# Nanobody side chains at the surface of TATA-box-binding protein 2

The target is TATA-box-binding protein 2.

Target sequence: MAEAAALEGSEPVDLTKHPSGIIPTLQNIVSTVNLDCKLDLKAIALQARNAEYNPKRFAAVIMRIREPKTTALIFASGKMVCTGAKSEQQSKLAARKYARIIQKLGFPAKFKDFKIQNIVASCDVKFPIRLEGLAYSHGAFSSYEPELFPGLIYRMRQPKIVLLIFVSGKIVLTGAKVREETYSAFENIYPVLTEFRKVQQ

Starting nanobody, numbered sequentially along the chain: EVQLVESGGGLVQPGGSLRLSCAASGFISDDDAMSWVRQAPGKGLEWVATIRPIGNIIDYVDSVKGRFTISRDNAKKSLYLQMNSLRAEDTAVYYCAKHSILLGIRYSRGQGTLVTVSS

In silico complex, binder last:
């Protein structure tokens, strides 16, 4: 069996796809879509429930829905950013719901050029990591300034993914446009994390 | 891009409590790591606490564990630090900081709020 401990209370991990025995959990999907019309953001904020707009502080209407639980940033140009969904499918569903809300407010919104822009995932290797050693050994990829931030920022080149690596063994992965990049990046880093496992004693 | 403004500092006696707030000018995501960093008079910067909801990251420097609690409210665009059982060595300017990795690494820090713990 894989060296990683079996996940308690979970289904078996496919070791041909995830040799580490660990599958990063998708936590946030960011997508964009072009509603392809100019929007009156003040009018939208006055008419819509669950919307806020303060142009002195932020140039977009911030709108929320519960299912999928998400937040949309809606710009006067008709560009929209959808964030908070936990899968690509749920992100597209949420974005379509926001577009329908804008249509019901009287704007001729379309649904043009929907695109997944970022996938954020996390996992826990469940052992502590010697971040100073990792940063020294992998200095070309690493930024580690513990007096300012407790995590090591690892910029992997292939795939092009940014990882946050914490002493606790908690890992955040970002920058993927498809989930396979997230999985590949984790499989690439896992041997490095094991090499720098903090041994008590 | 995003501006951060700290508040809630002041003079307090040892053993007392303060709650610091940090207001952000724009959208805050669960993807953002937010931190408190402090600088005591004549000293360098010291990281105090970090919260990042995605990844279940809440972490403290050892000297404040059990006394300080970091929290956030994205709807209010706010970060908080509840400081209990304050000691003289907690005297510092406290800064709110944000790491956003959504489209690359972006770092923002406020101007700070002074906390003085003194009899």
């Amino acid at each position: 069996m894989a060296e990683a401990a079996a996940l308690e209370g979970s289904e078996p991990v496919d070791l041909t796809k995830h040799p580490s025995g660990i599958i990063p959990t998708l936590q946030n999907i960011v997508s964009t879509v072009n509603l392809d019309c100019k929007l009156d953001l003040k009018a939208i904020a006055l008419q819509a429930r669950n919307a806020e707009y303060n142009p002195k502080r932020f140039a977009a209407v911030i709108m929320r829905i519960r299912e999928p639980k998400t937040t949309a940033l809606i710009f006067a140009s008709g560009k929209m950013v959808c964030t908070g969904a936990k899968s690509e499918q749920q992100s597209k569903l949420a974005a379509r719901k926001y577009a329908r809300i804008i249509q019901k407010l009287g704007f001729p919104a379309k649904f043009k050029d929907f695109k997944i822009q970022n996938i954020v995932a996390s996992c826990d290797v469940k052992f502590p990591i010697r971040l100073e050693g990792l940063a020294y050994s992998h200095g070309a990829f690493s930024s580690y300034e513990p007096e300012l931030f407790p995590g090591l920022i690892y910029r992997m080149r292939q795939p092009k993914i940014v990882l946050l690596i914490f002493v606790s063994g908690k890992i955040v992965l970002t920058g993927a446009k498809v989930r396979e990049e997230t999985y590949s990046a984790f499989e690439n880093i896992y041997p490095v994390l094991t090499e720098f496992r903090k041994v008590q004693q | 891009e995003v501006q951060l403004v700290e508040s809630g500092g002041g003079l307090v006696q040892p053993g007392g409590s303060l709650r610091l707030s940090c207001a952000a000018s724009g959208f805050i995501s669960d993807d953002d790591a937010m931190s408190w960093v402090r600088q005591a008079p004549g000293k360098g910067l010291e990281w105090v606490a970090t919260i990042r909801p995605i990844g279940n990251i809440i972490d403290y420097v050892d000297s404040v564990k059990g006394r300080f609690t970091i929290s956030r409210d994205n709807a209010k665009k706010s970060l908080y630090l509840q400081m209990n059982s304050l000691r003289a060595e907690d005297t510092a300017v406290y800064y709110c900081a944000k790491h956003s990795i959504l489209l690359g690494i972006r770092y923002s820090r406020g101007q700070g709020t002074l906390v003085t713990v003194s009899s």

None of these binders has been made or assayed, so every structure and every effect on binding is a prediction.

## CDR3 and the target's Phe149 and Val30

The first step puts leucine in place of His99, a residue of the binder's CDR3 loop that rests against the target's Phe149. The mutation is predicted to strengthen binding greatly, and this variant becomes the parent, the design on which further mutations are made and judged. Leu99 meets the same ring, so the gain probably comes from the character of the contact. Leucine can cover a nonpolar surface without burying polar nitrogen atoms, as histidine may have to.

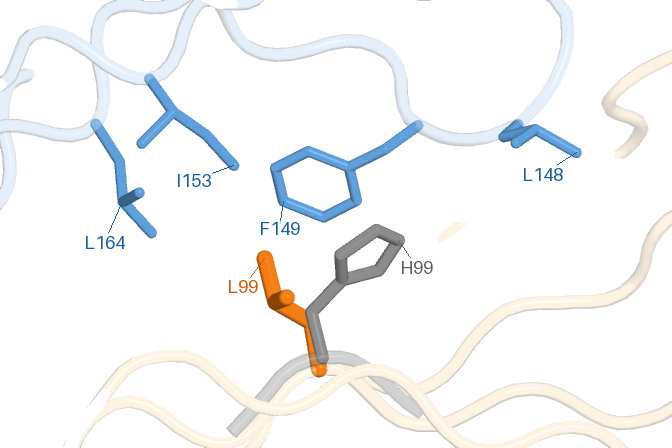
Leucine (orange) in place of the binder's His99 (gray), with target residues Leu148, Phe149, Ile153 and Leu164 in blue. Throughout, dashed lines are the polar contacts of just the one model drawn; the text goes by what most predictions agree on, which may be fewer bonds.

Further along CDR3, histidine is tried in place of Leu102, which lies against the target's Val30 and forms a backbone hydrogen bond with Asn118. The variant comes out behind in the prediction, and Leu102 stays. His102 only grazes those residues, and new contacts elsewhere, including one between binder Ile105 and target Arg155, do not compensate. The polar ring seems a poorer match for valine than leucine is.

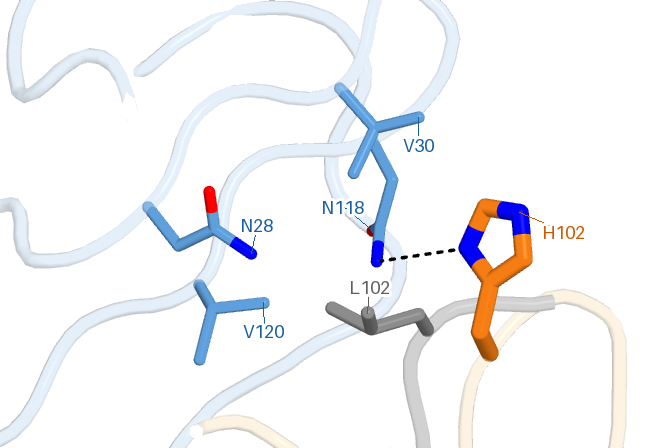
Histidine in place of Leu102, near the target's Asn28, Val30, Asn118 and Val120.

Next comes methionine in place of Leu99, the partner of the target's Phe149. Predicted binding is essentially unchanged, so the parent keeps leucine. Met99 holds the contact with Phe149 and also reaches the target's Leu164. Either nonpolar chain apparently fills this space adequately.

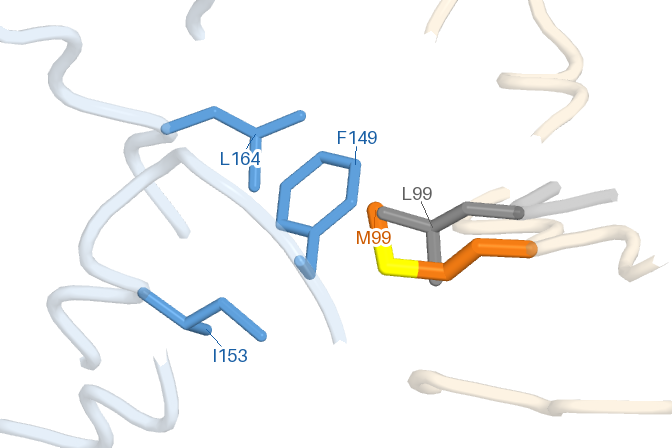
Methionine in place of Leu99, beside the target's Phe149, Ile153 and Leu164.

## CDR2 and CDR1 on the target's strands

In CDR2, tyrosine goes in place of Arg52, whose side chain leans on the target's Val172. The two designs come out about level in the prediction, and arginine is retained. Tyr52 spreads across the target's Leu164, Phe166 and Val172, while binder Ile54 also reaches Val172. The ring may simply be a fair exchange for arginine's long stem and flat tip, since the wider contact brings no evident benefit.

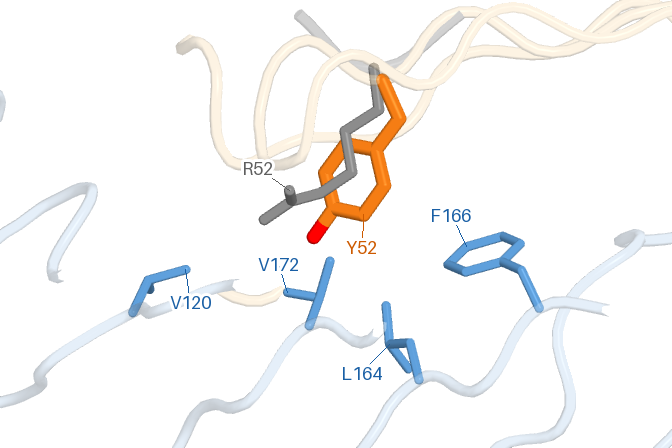
Tyrosine in place of Arg52, with the target's Val120, Leu164, Phe166 and Val172.

The following step places aspartate instead of phenylalanine at binder position 27, where the CDR1 ring lies on the target's Thr71 and Leu73. This variant falls far behind in the prediction and is dropped. It cannot be placed on the target with confidence, so no contacts can be assigned to Asp27. A short, charged side chain probably cannot stand in for a large ring on this mostly nonpolar patch.

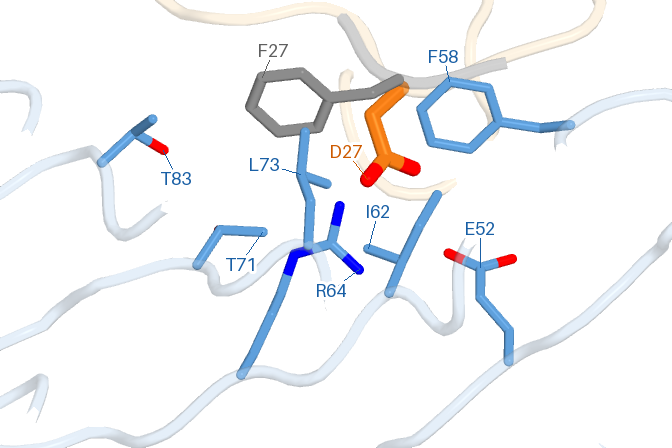
Aspartate in place of Phe27, overlaid on the parent's pose, near target residues including Phe58, Ile62, Thr71 and Leu73.

## CDR3 along Phe149, Val162 and Thr174 of the target

Valine is then tried in place of Leu99, which contacts the target's Phe149. The mutation is predicted to weaken binding sharply, and leucine remains. Val99 still touches Phe149, so the contacts alone do not explain the loss. Taken with histidine, leucine and methionine, the result suggests that the position needs both nonpolar character and reach, and valine is shorter and branches close to the backbone.

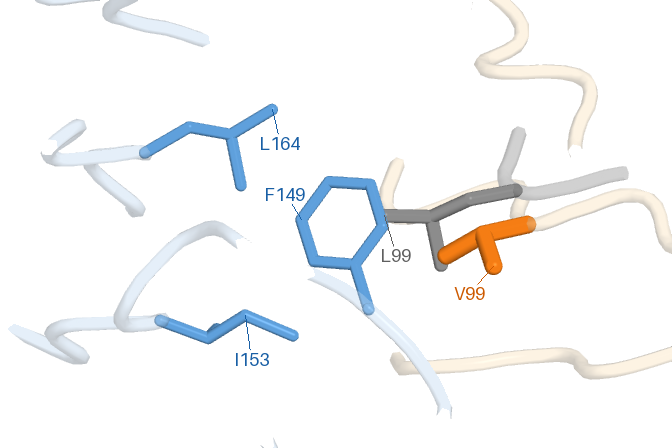
Valine in place of Leu99, facing the target's Phe149, Ile153 and Leu164.

Glycine in place of Ile105 removes a CDR3 side chain that sits against the target's Val162. The variant comes out far behind in the prediction and is not kept. Gly105 only brushes the target's Arg155. Although binder Gly104 gains a backbone hydrogen bond to that arginine, those from Ile101 to target Thr174 and from Leu102 to target Asn118 disappear. Ile105 may therefore help hold the whole loop in position.

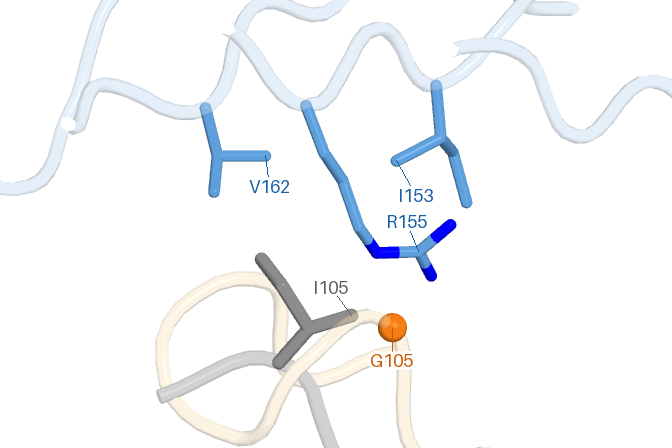
Glycine in place of Ile105, with the target's Ile153, Arg155 and Val162.

Alanine in place of Ile105 leaves a methyl group where the parent has a branched chain against the target's Val162. Predicted binding is again much weaker, so isoleucine stays. Ala105 touches the target's Ile153 instead, and the same backbone hydrogen bonds to Thr174 and Asn118 are lost. Because alanine is less flexible than glycine, the likelier cause of both losses is the missing nonpolar bulk.

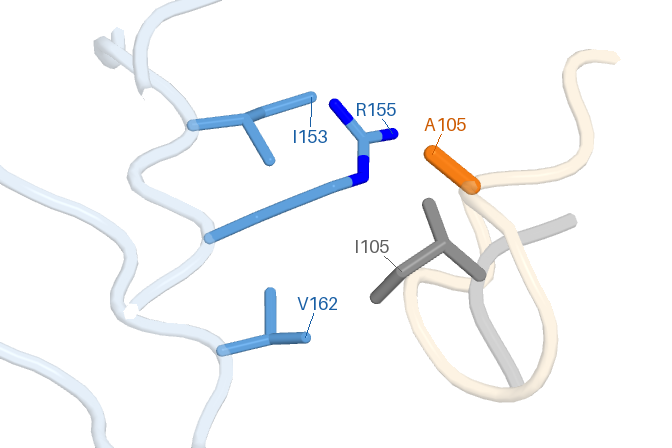
Alanine in place of Ile105, near the target's Ile153, Arg155 and Val162.

The next mutation is glutamine in place of Ile101, which contacts the target's Leu164 and Thr174 and has a backbone hydrogen bond to the latter. The prediction shows little difference, and the parent stands. Gln101 keeps only the packing against Thr174. Binder Leu102 loses its hydrogen bond to target Asn118, while Phe27 and Ile54 gain contacts with the target's Thr83 and Asn28, respectively. These shifts may offset one another, and they suggest that lost hydrogen bonds are not the whole explanation at position 105.

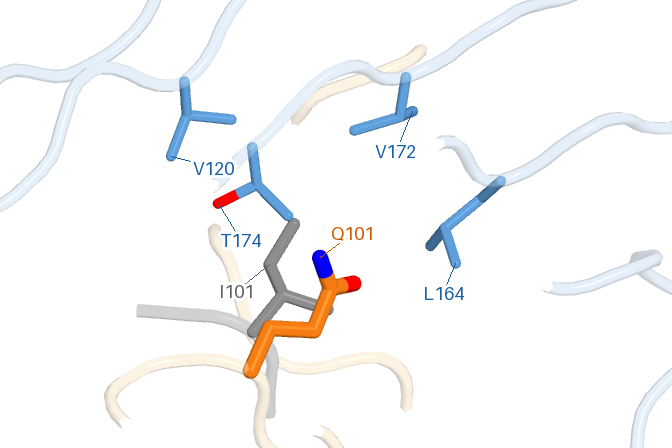
Glutamine in place of Ile101, among the target's Val120, Leu164, Val172 and Thr174.

## The surface around the target's Gln27, Phe166 and Val172

In CDR2, proline is introduced in place of Ile54, which touches the target's Gln27. The variant comes out ahead in the prediction and becomes the parent. Pro54 contacts Ser122 of the target as well as Gln27. Nearby, binder Arg52 shifts from the target's Val172 to Phe166, Asp31 leaves target Val120, and Asn56 loses its backbone hydrogen bond to target Lys170. Proline restricts the backbone and may favor a loop shape that suits this surface, though such mixed changes do not settle the cause.

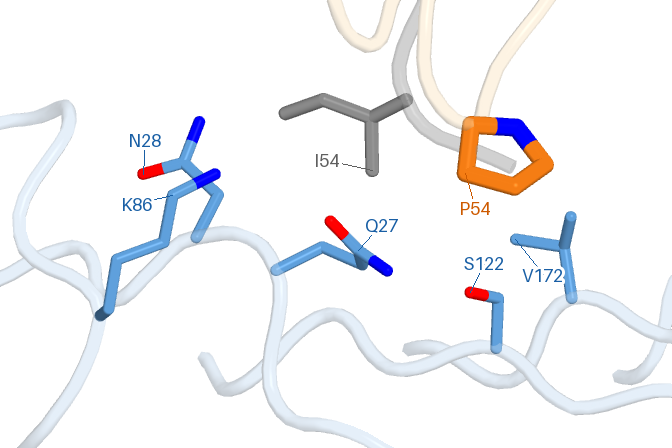
Proline in place of Ile54, with target residues including Gln27, Asn28 and Ser122.

On this parent, histidine is tried in place of Arg52, which now rests on the target's Phe166. The mutation is predicted to weaken binding and is set aside. His52 touches the target's Val172 instead. Some earlier contacts return, but binder Pro54 loses target Ser122, Leu99 loses target Leu164, and Ile101 loses a backbone hydrogen bond to target Asn118. Histidine may be too small to fill the space as arginine or tyrosine does.

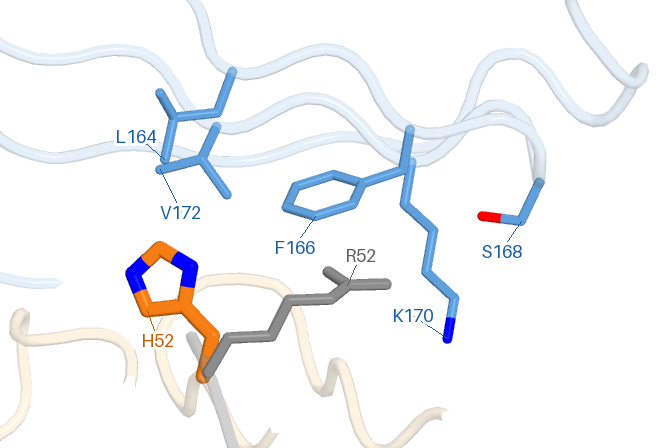
Histidine in place of Arg52, near target residues including Leu164, Phe166, Lys170 and Val172.

Phenylalanine in place of Ala33 enlarges a CDR1 side chain whose methyl group touches the target's Phe149. This is predicted to strengthen binding, and Phe33 is carried forward with Leu99 and Pro54. The new ring lies against the target's Phe149, Leu164, Phe166 and Val172, probably covering a hydrophobic patch that alanine leaves underfilled. Binder Arg52 moves from Phe166 back to Val172 and gains a hydrogen bond to the target's Gln27, which may also contribute.

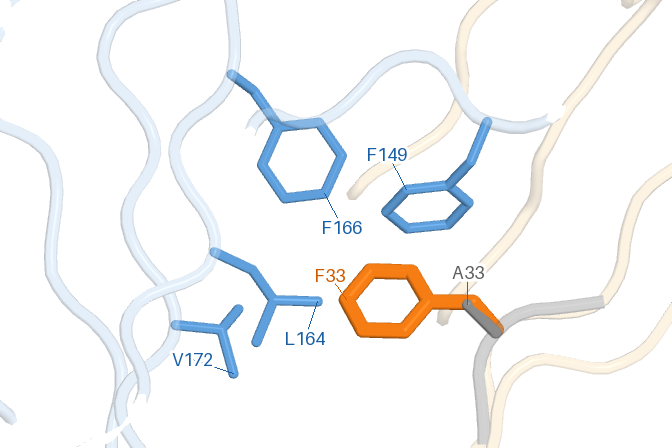
Phenylalanine in place of Ala33, with the target's Phe149, Leu164, Phe166 and Val172.

Methionine then goes in place of Arg52, which in this parent bonds to the target's Gln27 and leans on Val172. The variant comes out behind in the prediction, so arginine stays. Met52 preserves the Val172 contact but lacks the hydrogen bond, although binder Pro54 now presses against Gln27. Across the different parents, the results suggest a preference for a large side chain with a polar end, a description that fits both arginine and tyrosine.

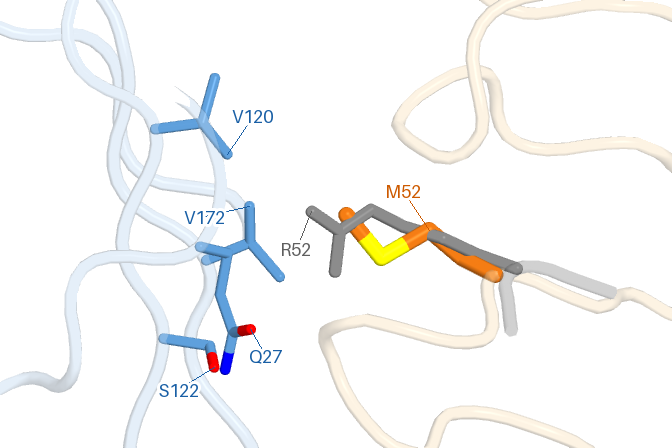
Methionine in place of Arg52, beside the target's Gln27, Val120, Ser122 and Val172.

## The turns of CDR1 and CDR2

Alanine in place of Gly26 adds a methyl group where CDR1 only skims the target's Arg57 and Phe58. Predicted binding hardly moves, and glycine is kept. Ala26 makes just a glancing contact with Arg57, while binder Phe27 loses target Phe58 and Ile105 gains target Ile153. The methyl group seems to find little to cover.

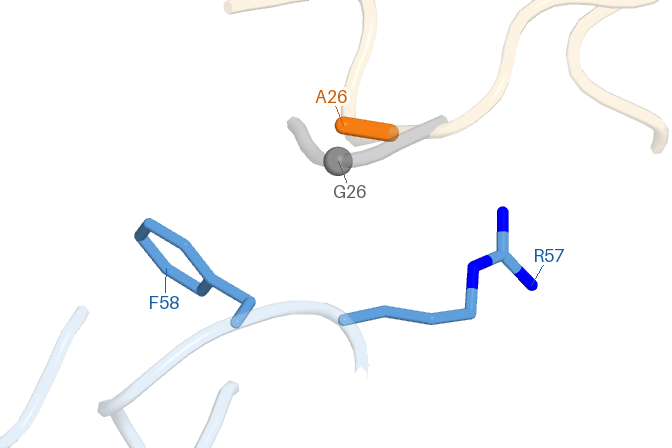
Alanine in place of Gly26, next to the target's Arg57 and Phe58.

Another step puts asparagine in place of Pro54, which by now has only a faint contact with the target's Gln27. The variant runs about even with the parent in the prediction, and proline remains. Asn54 is similarly distant from Gln27. Proline's rigidity thus appears dispensable in this parent, and its earlier advantage may partly reflect the removal of isoleucine from the turn.

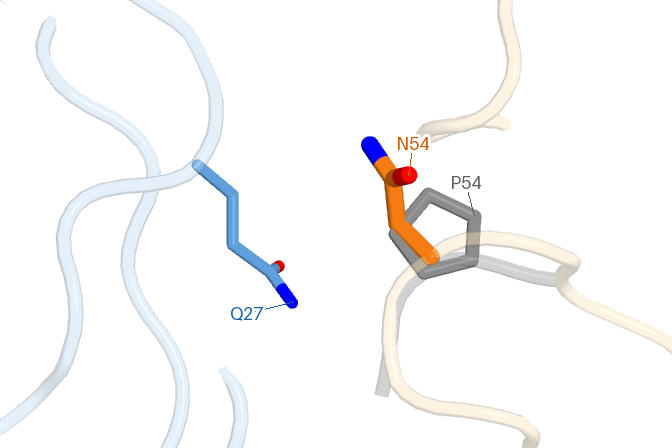
Asparagine in place of Pro54, near the target's Gln27.

Glutamate is next tried in place of Gly55, which lies at the edge of contact with the target's Gln27, Ser122 and Lys170. There is no appreciable change in predicted binding, and the mutation is not adopted. Glu55 forms hydrogen bonds with Gln27 and Ser122, while binder Ile57 loses its contact with Lys170. The new bonds may do no more than repay the cost of drawing a carboxylate out of water.

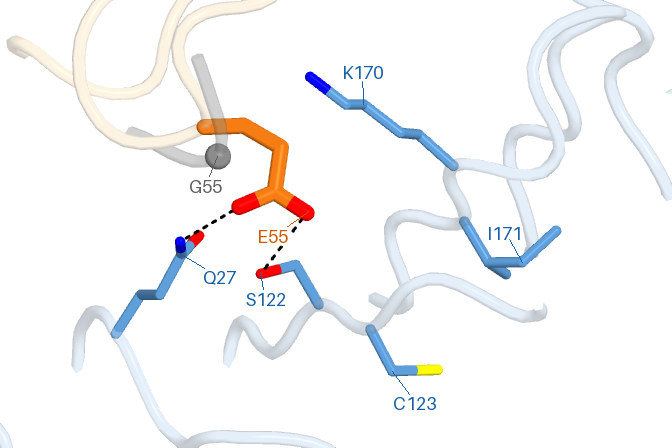
Glutamate in place of Gly55, with target residues including Gln27, Ser122 and Lys170.

## CDR1 facing the target's Asn28 and Phe149

Arginine in place of Asp31 reverses the charge of a binder residue that hydrogen-bonds to the target's Asn28 and sits against Asn28 and Val120. The prediction puts the variant behind, and aspartate is retained. Arg31 still touches Asn28, but bonds to the backbone of target Gln27 instead and no longer contacts Val120. It also comes close to the target's Lys86, so repulsion between positive charges probably adds to the loss.

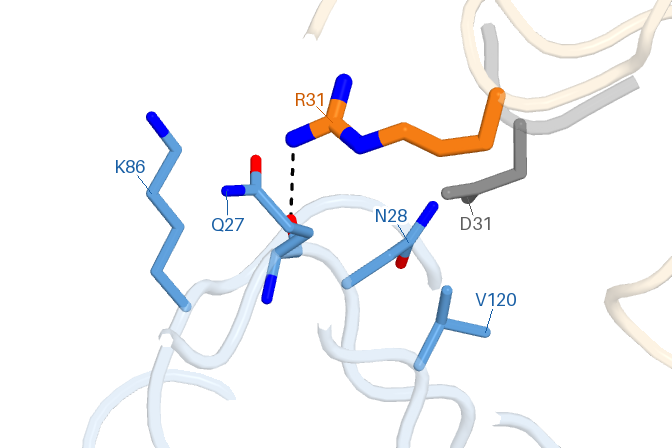
Arginine in place of Asp31, among the target's Gln27, Asn28, Lys86 and Val120.

Lysine in place of Phe33 exchanges the ring that spans the target's Phe149, Leu164, Phe166 and Val172 for a flexible, charged chain. The mutation is predicted to weaken binding greatly, and Phe33 stays. Lys33 reaches Phe149 and Leu164 but not the rest of the patch, and binder Arg52 loses its hydrogen bond to target Gln27. Reduced coverage and a charge in nonpolar surroundings are the likely causes.

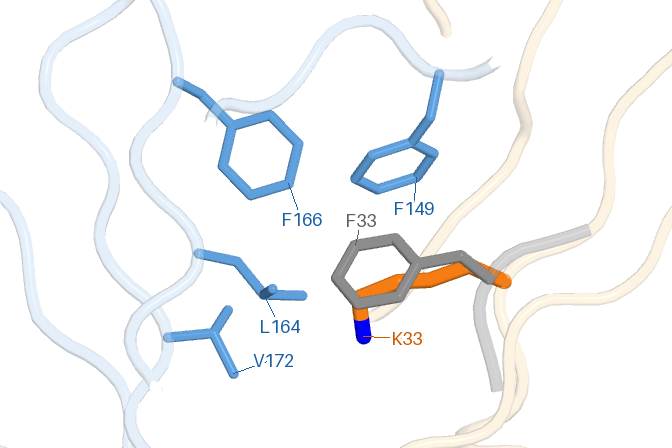
Lysine in place of Phe33, facing the target's Phe149, Leu164, Phe166 and Val172.

## The interface as a whole

The best design in the series has phenylalanine in place of Ala33, proline in place of Ile54 and leucine in place of His99. It comes out far ahead of the starting nanobody in the prediction, and its interface is modelled with confidence.

Final sequence: EVQLVESGGGLVQPGGSLRLSCAASGFISDDDFMSWVRQAPGKGLEWVATIRPPGNIIDYVDSVKGRFTISRDNAKKSLYLQMNSLRAEDTAVYYCAKLSILLGIRYSRGQGTLVTVSS

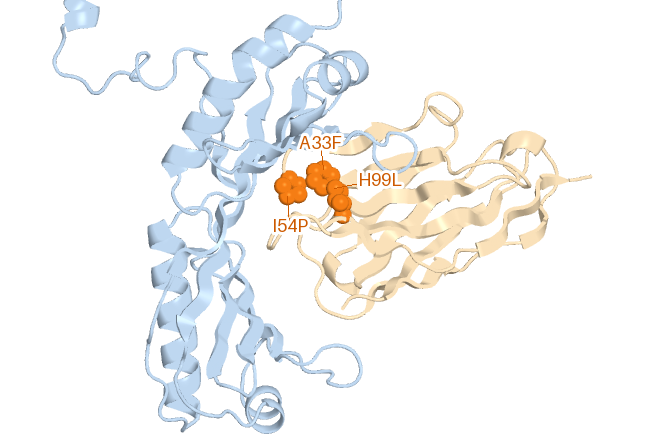
The whole final complex, with the target pale blue, the binder pale orange and the side chains that differ from the start as orange spheres.

The predictions favor a binder that covers the nonpolar face of the target's strands, and the adjoining Phe149, with sizeable hydrophobic side chains. That means an aromatic ring at binder position 33 and leucine or methionine at 99. It also means Phe27 against the target's Phe58 and Leu73, Leu102 against its Val30, and Ile105 against its Val162. The binder's framework adds contacts that these steps do not vary: Val37, Leu45 and Trp47 meet the target loop around Leu148, and Lys77 forms a salt bridge with target Glu52.

Among the binder's polar residues, the predictions favor aspartate over arginine at 31, and a large side chain with a polar end at 52. Proline is preferred to isoleucine at 54, where asparagine also serves, and Ala26, Glu55 and Gln101 are tolerated without benefit. The changes to avoid, by these predictions, are a charge in place of the rings at 27 and 33, histidine at 99 or 102, histidine or methionine at 52, and shortened side chains at 99 or 105.